The target is the T6SS immunity protein Tdi1 C-terminal domain-containing protein from Gammaproteobacteria.

Target sequence: MKILYSGGLQVRSHDAQERLLNVNTFLEGEFALHNLYREVKASDFPIAQDCFGDQFLIRDNLVVKLNAETGEIDEFGCTWEQFLAWVEEDPIERLNIPSDLELKVGQLLFVYPPFCTVESNNASIKAIDGIELISFHADFARQINGER

Starting minibinder: MTEEERQHHLRYYVRMFSAFDNAELDELTRVYGGPFDAAGGLSKSVAEFLLVALEAIAQVLASR

All structures and binding outcomes here come from computational prediction, and none has been measured.

With S43P, the modelled complex seems more tightly bound. The binder's S43 sits in a loop and only grazes target Q143, and proline makes no lasting contact, so contacts don't explain the gain. Proline restricts the backbone and may steady the loop. S43P joins the parent sequence, the best design so far, on which each new step is built.

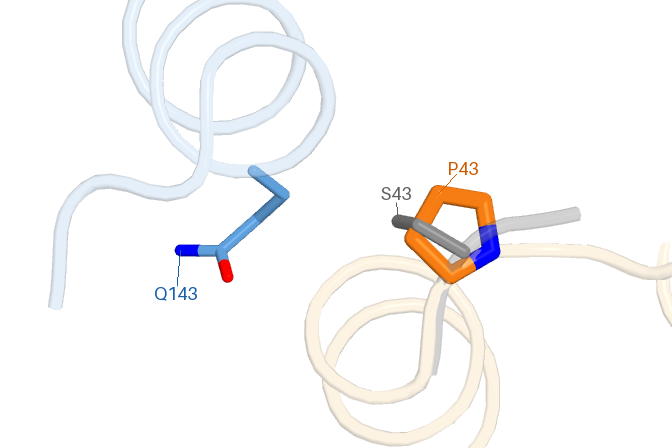
S43P near target Q143, with the old side chain gray, the new one orange and target residues blue. These views use one predicted model apiece and draw its polar contacts as dashes; the text follows the consensus of the predictions, so the two can differ.

The predicted effect of F20M on binding is strongly negative. The binder's loop residue F20 rests against target F110, K126 and I128, whereas the methionine variant has no reliable bound arrangement. A flexible chain probably cannot replace the broad, flat ring, so F20 stays.

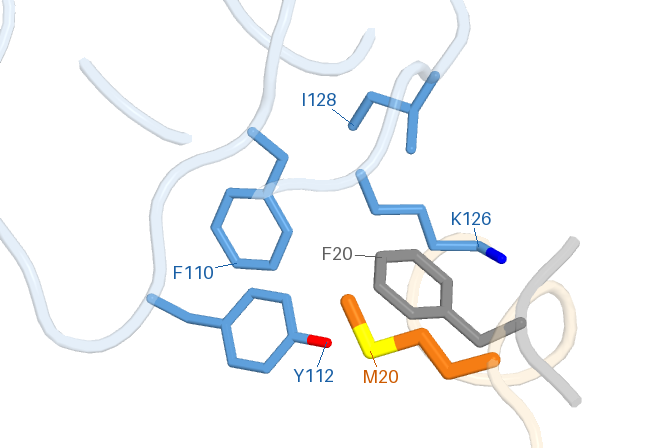
F20M with target F110, Y112, K126 and I128.

According to the prediction, the D21T variant binds worse than the parent sequence. Neither residue at this binder loop position keeps hold of the target, so contacts offer no explanation. Aspartate often stabilizes turns and helix starts, which may be its job here, and it is retained.

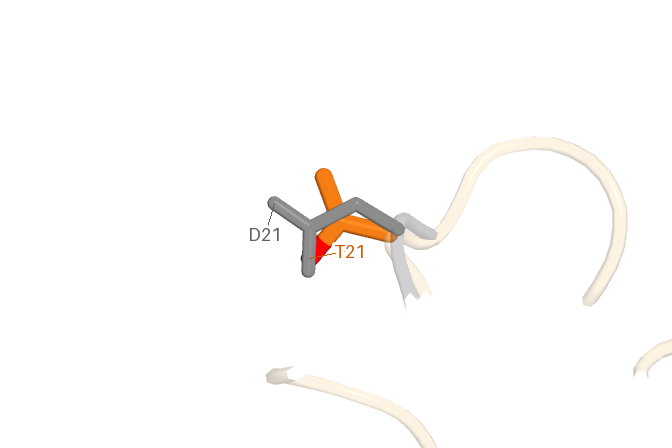
D21T, with no target residue close enough to draw.

In the A53V variant, predicted recognition of the target is greatly improved over the parent sequence. A53, in the binder's third helix, has no steady partner, but valine reaches target F136. Binder Y32 also settles against F136, while binder V46 eases away from target Q143. The extra methyl groups likely fill a hydrophobic gap beside the ring. A53V is carried forward.

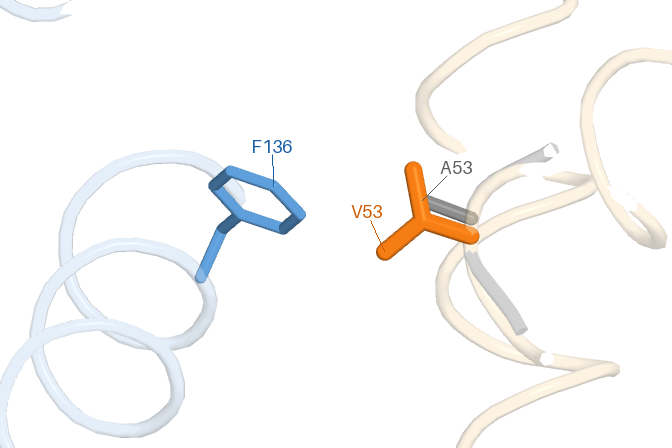
A53V with target F136.

The short version for F20I: binding is expected to be much worse. With the ring that lay against target F110, K126 and I128 gone, the binder cannot be placed with confidence. Isoleucine is hydrophobic too, so shape seems to matter as well as greasiness. The mutation is dropped.

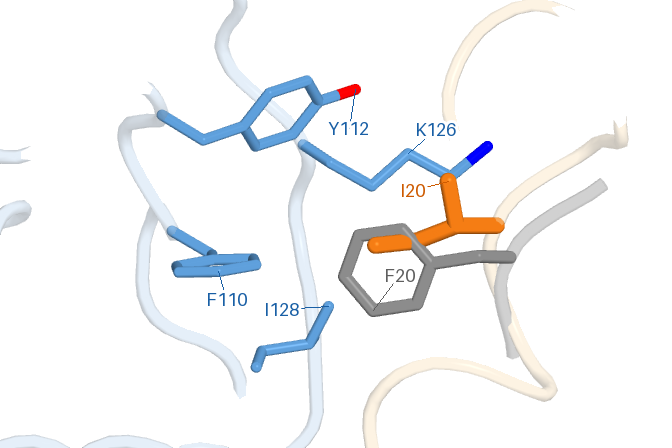
F20I with target F110, Y112, K126 and I128.

With L28M, the computed complex seems more loosely bound. Both side chains, on the binder's second helix, touch target F110 and Y112, but binder Y32 shifts from target F136 to Y112. Leucine may support the surrounding packing better, and it stays.

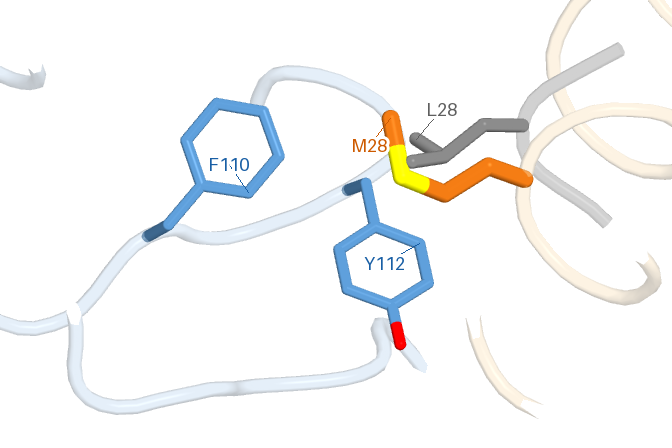
L28M with target F110 and Y112.

The modelled effect of M16G on binding is strongly negative. M16 extends from the binder's first helix to target I128, E132 and F136, and with glycine no dependable complex emerges. Removing the side chain probably leaves a cavity and may loosen the helix. The parent sequence is unchanged.

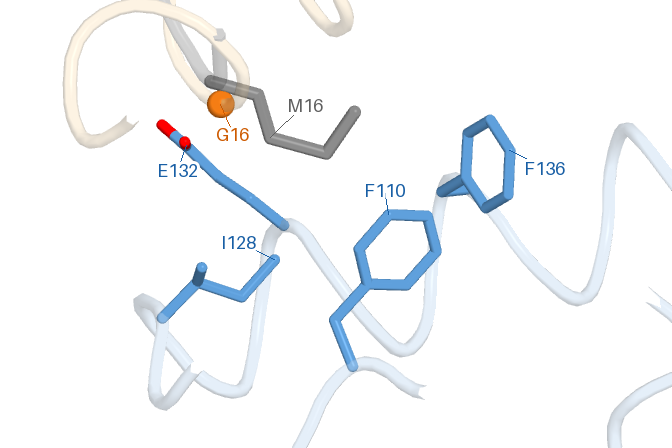
M16G with target F110, I128, E132 and F136.

According to the prediction, the M16R variant binds far worse than the parent sequence. Its placement is too uncertain to read contacts from. Arginine could in principle pair with target E132, but burying a charge beside I128 and F136 plausibly costs too much. It is set aside.

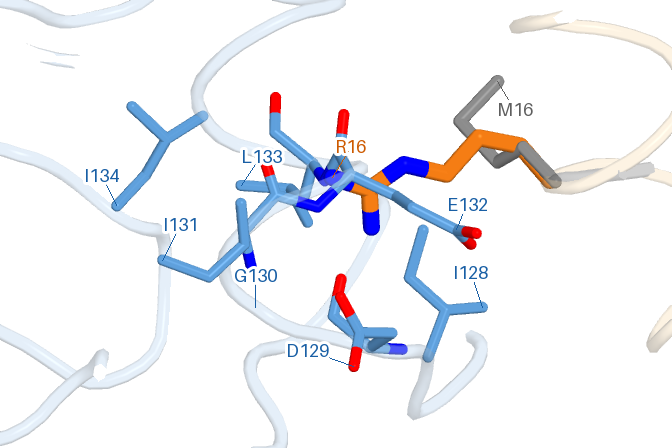
M16R laid onto the earlier design's pose, with target residues I128 through I134.

In the M16I variant, computed recognition is poorer than in the parent sequence. Isoleucine still meets target E132 and F136 but loses I128, suggesting that the shorter, branched side chain lacks the reach. M16 remains.

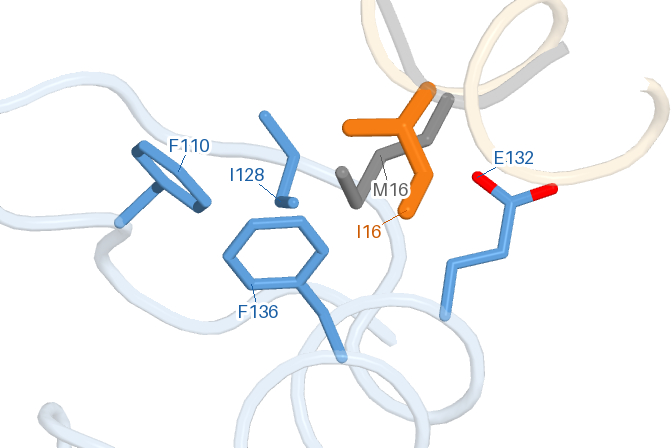
M16I with target F110, I128, E132 and F136.

The short version for M16L: worse binding is predicted. Leucine keeps target I128, E132 and F136 as partners, so no missing contact accounts for this. Taken together, the mutations here suggest that hydrophobic bulk holds the complex together and that unbranched methionine fits best, so it is kept.

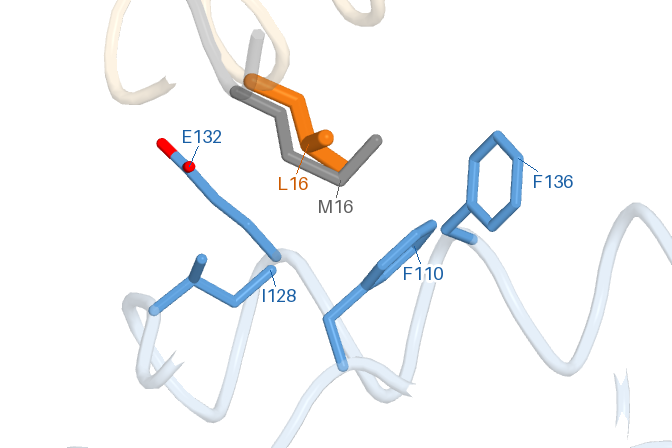
M16L with target F110, I128, E132 and F136.

With H9G, the predicted complex seems more loosely bound. H9, on the binder's first helix, only brushes target D139, and glycine gives that up. Binder Y32 also leaves target F136, although binder V46 regains target Q143. Glycine's tendency to destabilize helices may matter more than the faint contact. H9 stays.

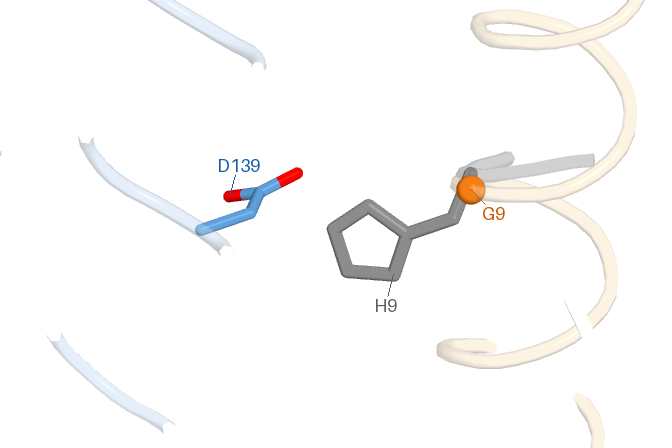
H9G with target D139.

The computed effect of Y13L+E27N on binding is strongly negative. In the binder's first helix, L13 still touches target F136 but lacks the tyrosine's hydrogen bond to D139. In the second helix, N27 trades packing against target Y112 for a hydrogen bond to S124. Binder Y12 moves from target E132 and S135 to D139, which binder H9 also leans on, and binder Y32 loses target F136. Neither mutation is tested alone, so the blame cannot be assigned, and both are dropped.

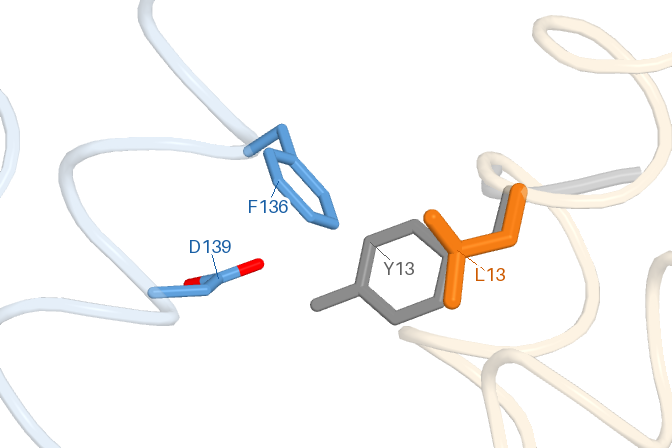
Y13L with target F136 and D139.

According to the prediction, the F20K variant binds far worse than the parent sequence. No trustworthy arrangement replaces the old contacts with target F110, K126 and I128. A positive charge near K126 may hurt, but the uncharged replacements also fare badly, so the missing ring is the likelier common cause. F20 is retained.

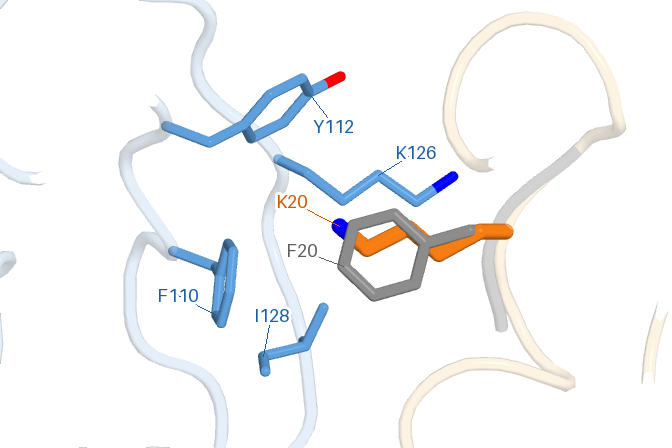
F20K laid onto the earlier design's pose, with target F110, Y112, K126 and I128.

In the P35L variant, modelled recognition is about equal to that of the parent sequence. P35, in the binder's second helix, has no stable partner, while leucine reaches target P114 and T117. Binder Y32 adds target P114, and binder V46 adds target Q143. Extra contact alone is evidently not enough, and P35L is not adopted at this step.

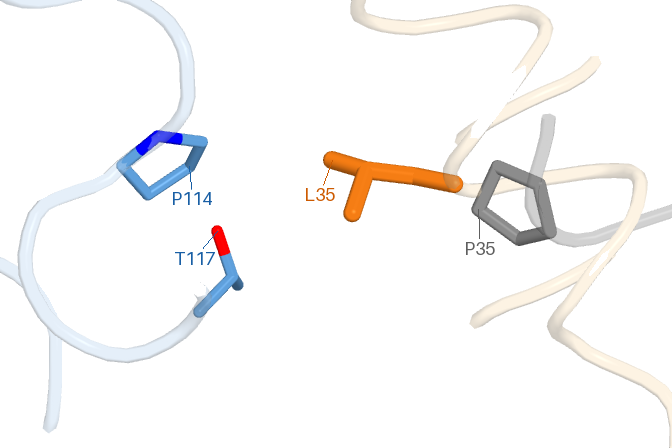
P35L with target P114 and T117.

The short version for V31L: much worse binding is expected. V31, in the binder's second helix, sits against target P113. Leucine keeps that and adds Y112, while binder Y32 moves from target F136 to P114 and binder V46 picks up target Q143. The larger side chain may crowd a snug spot and displace Y32, so valine stays.

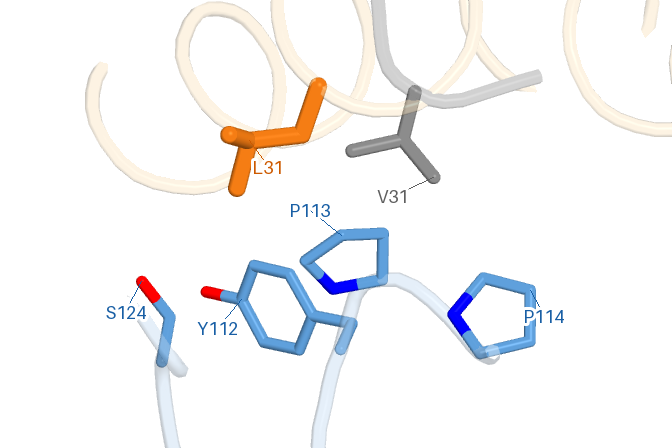
V31L with target Y112, P113, P114 and S124.

With S45T, the modelled complex seems about as tightly bound as before. S45, on the binder's third helix, lightly touches target Q143, and threonine hydrogen-bonds to that residue's backbone. Such a bond may merely replace one to water. The parent sequence keeps serine.

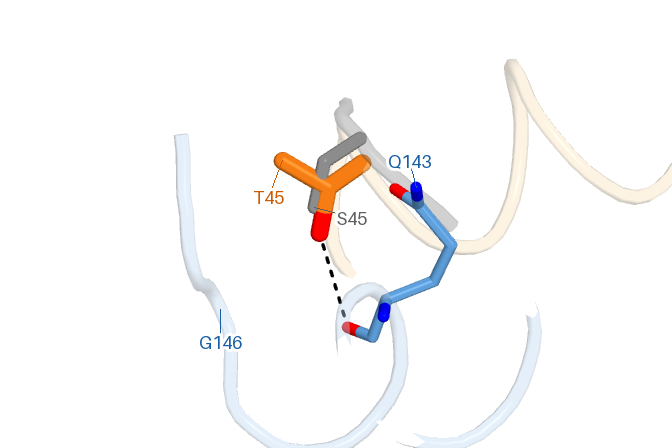
S45T with target Q143 and G146.

The predicted effect of H9R on binding is roughly neutral. Arginine turns a glancing contact with target D139 into a salt bridge, but also comes close to target R142. Attraction and repulsion may cancel, and the mutation is not kept.

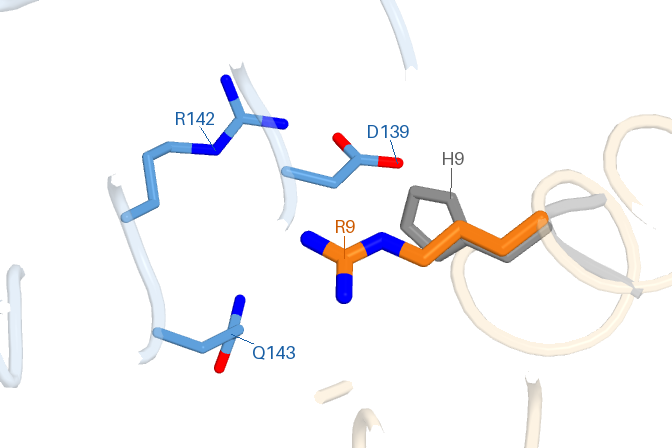
H9R with target D139, R142 and Q143.

According to the prediction, the Y12K variant binds better than the parent sequence. Y12, on the binder's first helix, lies against target E132 and S135. Lysine instead hydrogen-bonds to S135 and forms a salt bridge with D139, and binder Y13 gains packing against that aspartate. A flexible positive side chain appears to suit this acidic face of the target helix. Y12K is carried forward.

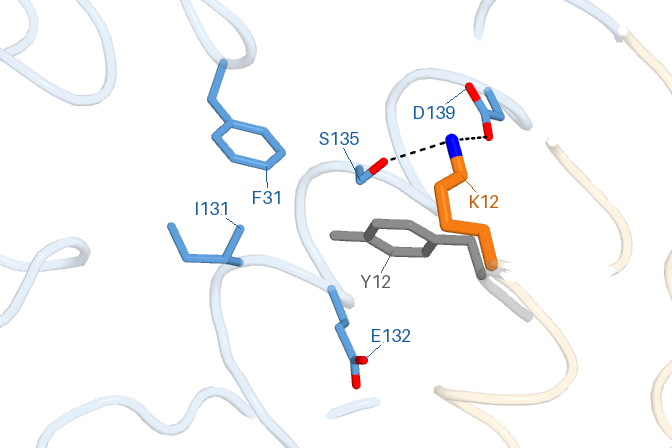
Y12K with target F31, I131, E132, S135 and D139.

In the P35L+V46F variant, predicted recognition is improved over the parent sequence. L35 again reaches target P114 and T117. On the binder's third helix, V46 only skims target Q143 and I144, whereas phenylalanine presses against both and F140. Binder L28 and Y32 gain packing with target F110, and binder P43 with target I144. P35L alone was neutral on an earlier parent sequence, which hints at V46F or the combination, but V46F is never tested alone. Both are kept.

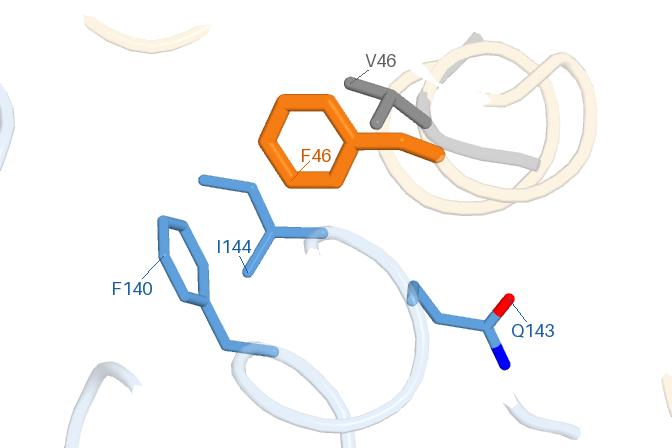
V46F with target F140, Q143 and I144.

The best design overall is S43P+A53V+Y12K+P35L+V46F. It is predicted to bind far better than the start, and its interface is modelled with confidence.

Final sequence: MTEEERQHHLRKYVRMFSAFDNAELDELTRVYGGLFDAAGGLPKSFAEFLLVVLEAIAQVLASR

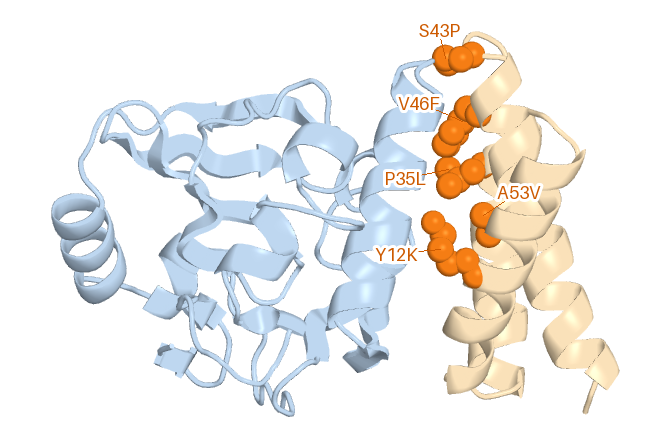
The whole final complex, with the target pale blue, the binder pale orange and side chains that differ from the start as orange spheres.

The predictions favor a closely fitted hydrophobic center. On the binder, that means an aromatic F20 against target F110, K126 and I128, an unbranched M16 spanning target I128 and F136, and L28 and a compact V31 along target F110, Y112 and P113. Target F136 is best surrounded, here by binder Y13, Y32, F49 and V53, with valine much preferred to alanine. Binder F46 and L35, as a pair, extend the packing toward target F140 and P114, and proline suits the binder loop at 43.

Along the acidic target helix, the favored design uses K12 and Y13 to engage target D139 and R15 to pair with target E132. What the predictions disfavor in the binder is losing the ring at 20, replacing M16 with a charged or branched residue, putting glycine at 9 or 16, and making D21T, L28M, V31L or Y13L+E27N. An added hydrogen bond at 45, or a salt bridge at 9 beside a like charge, brings no clear predicted gain.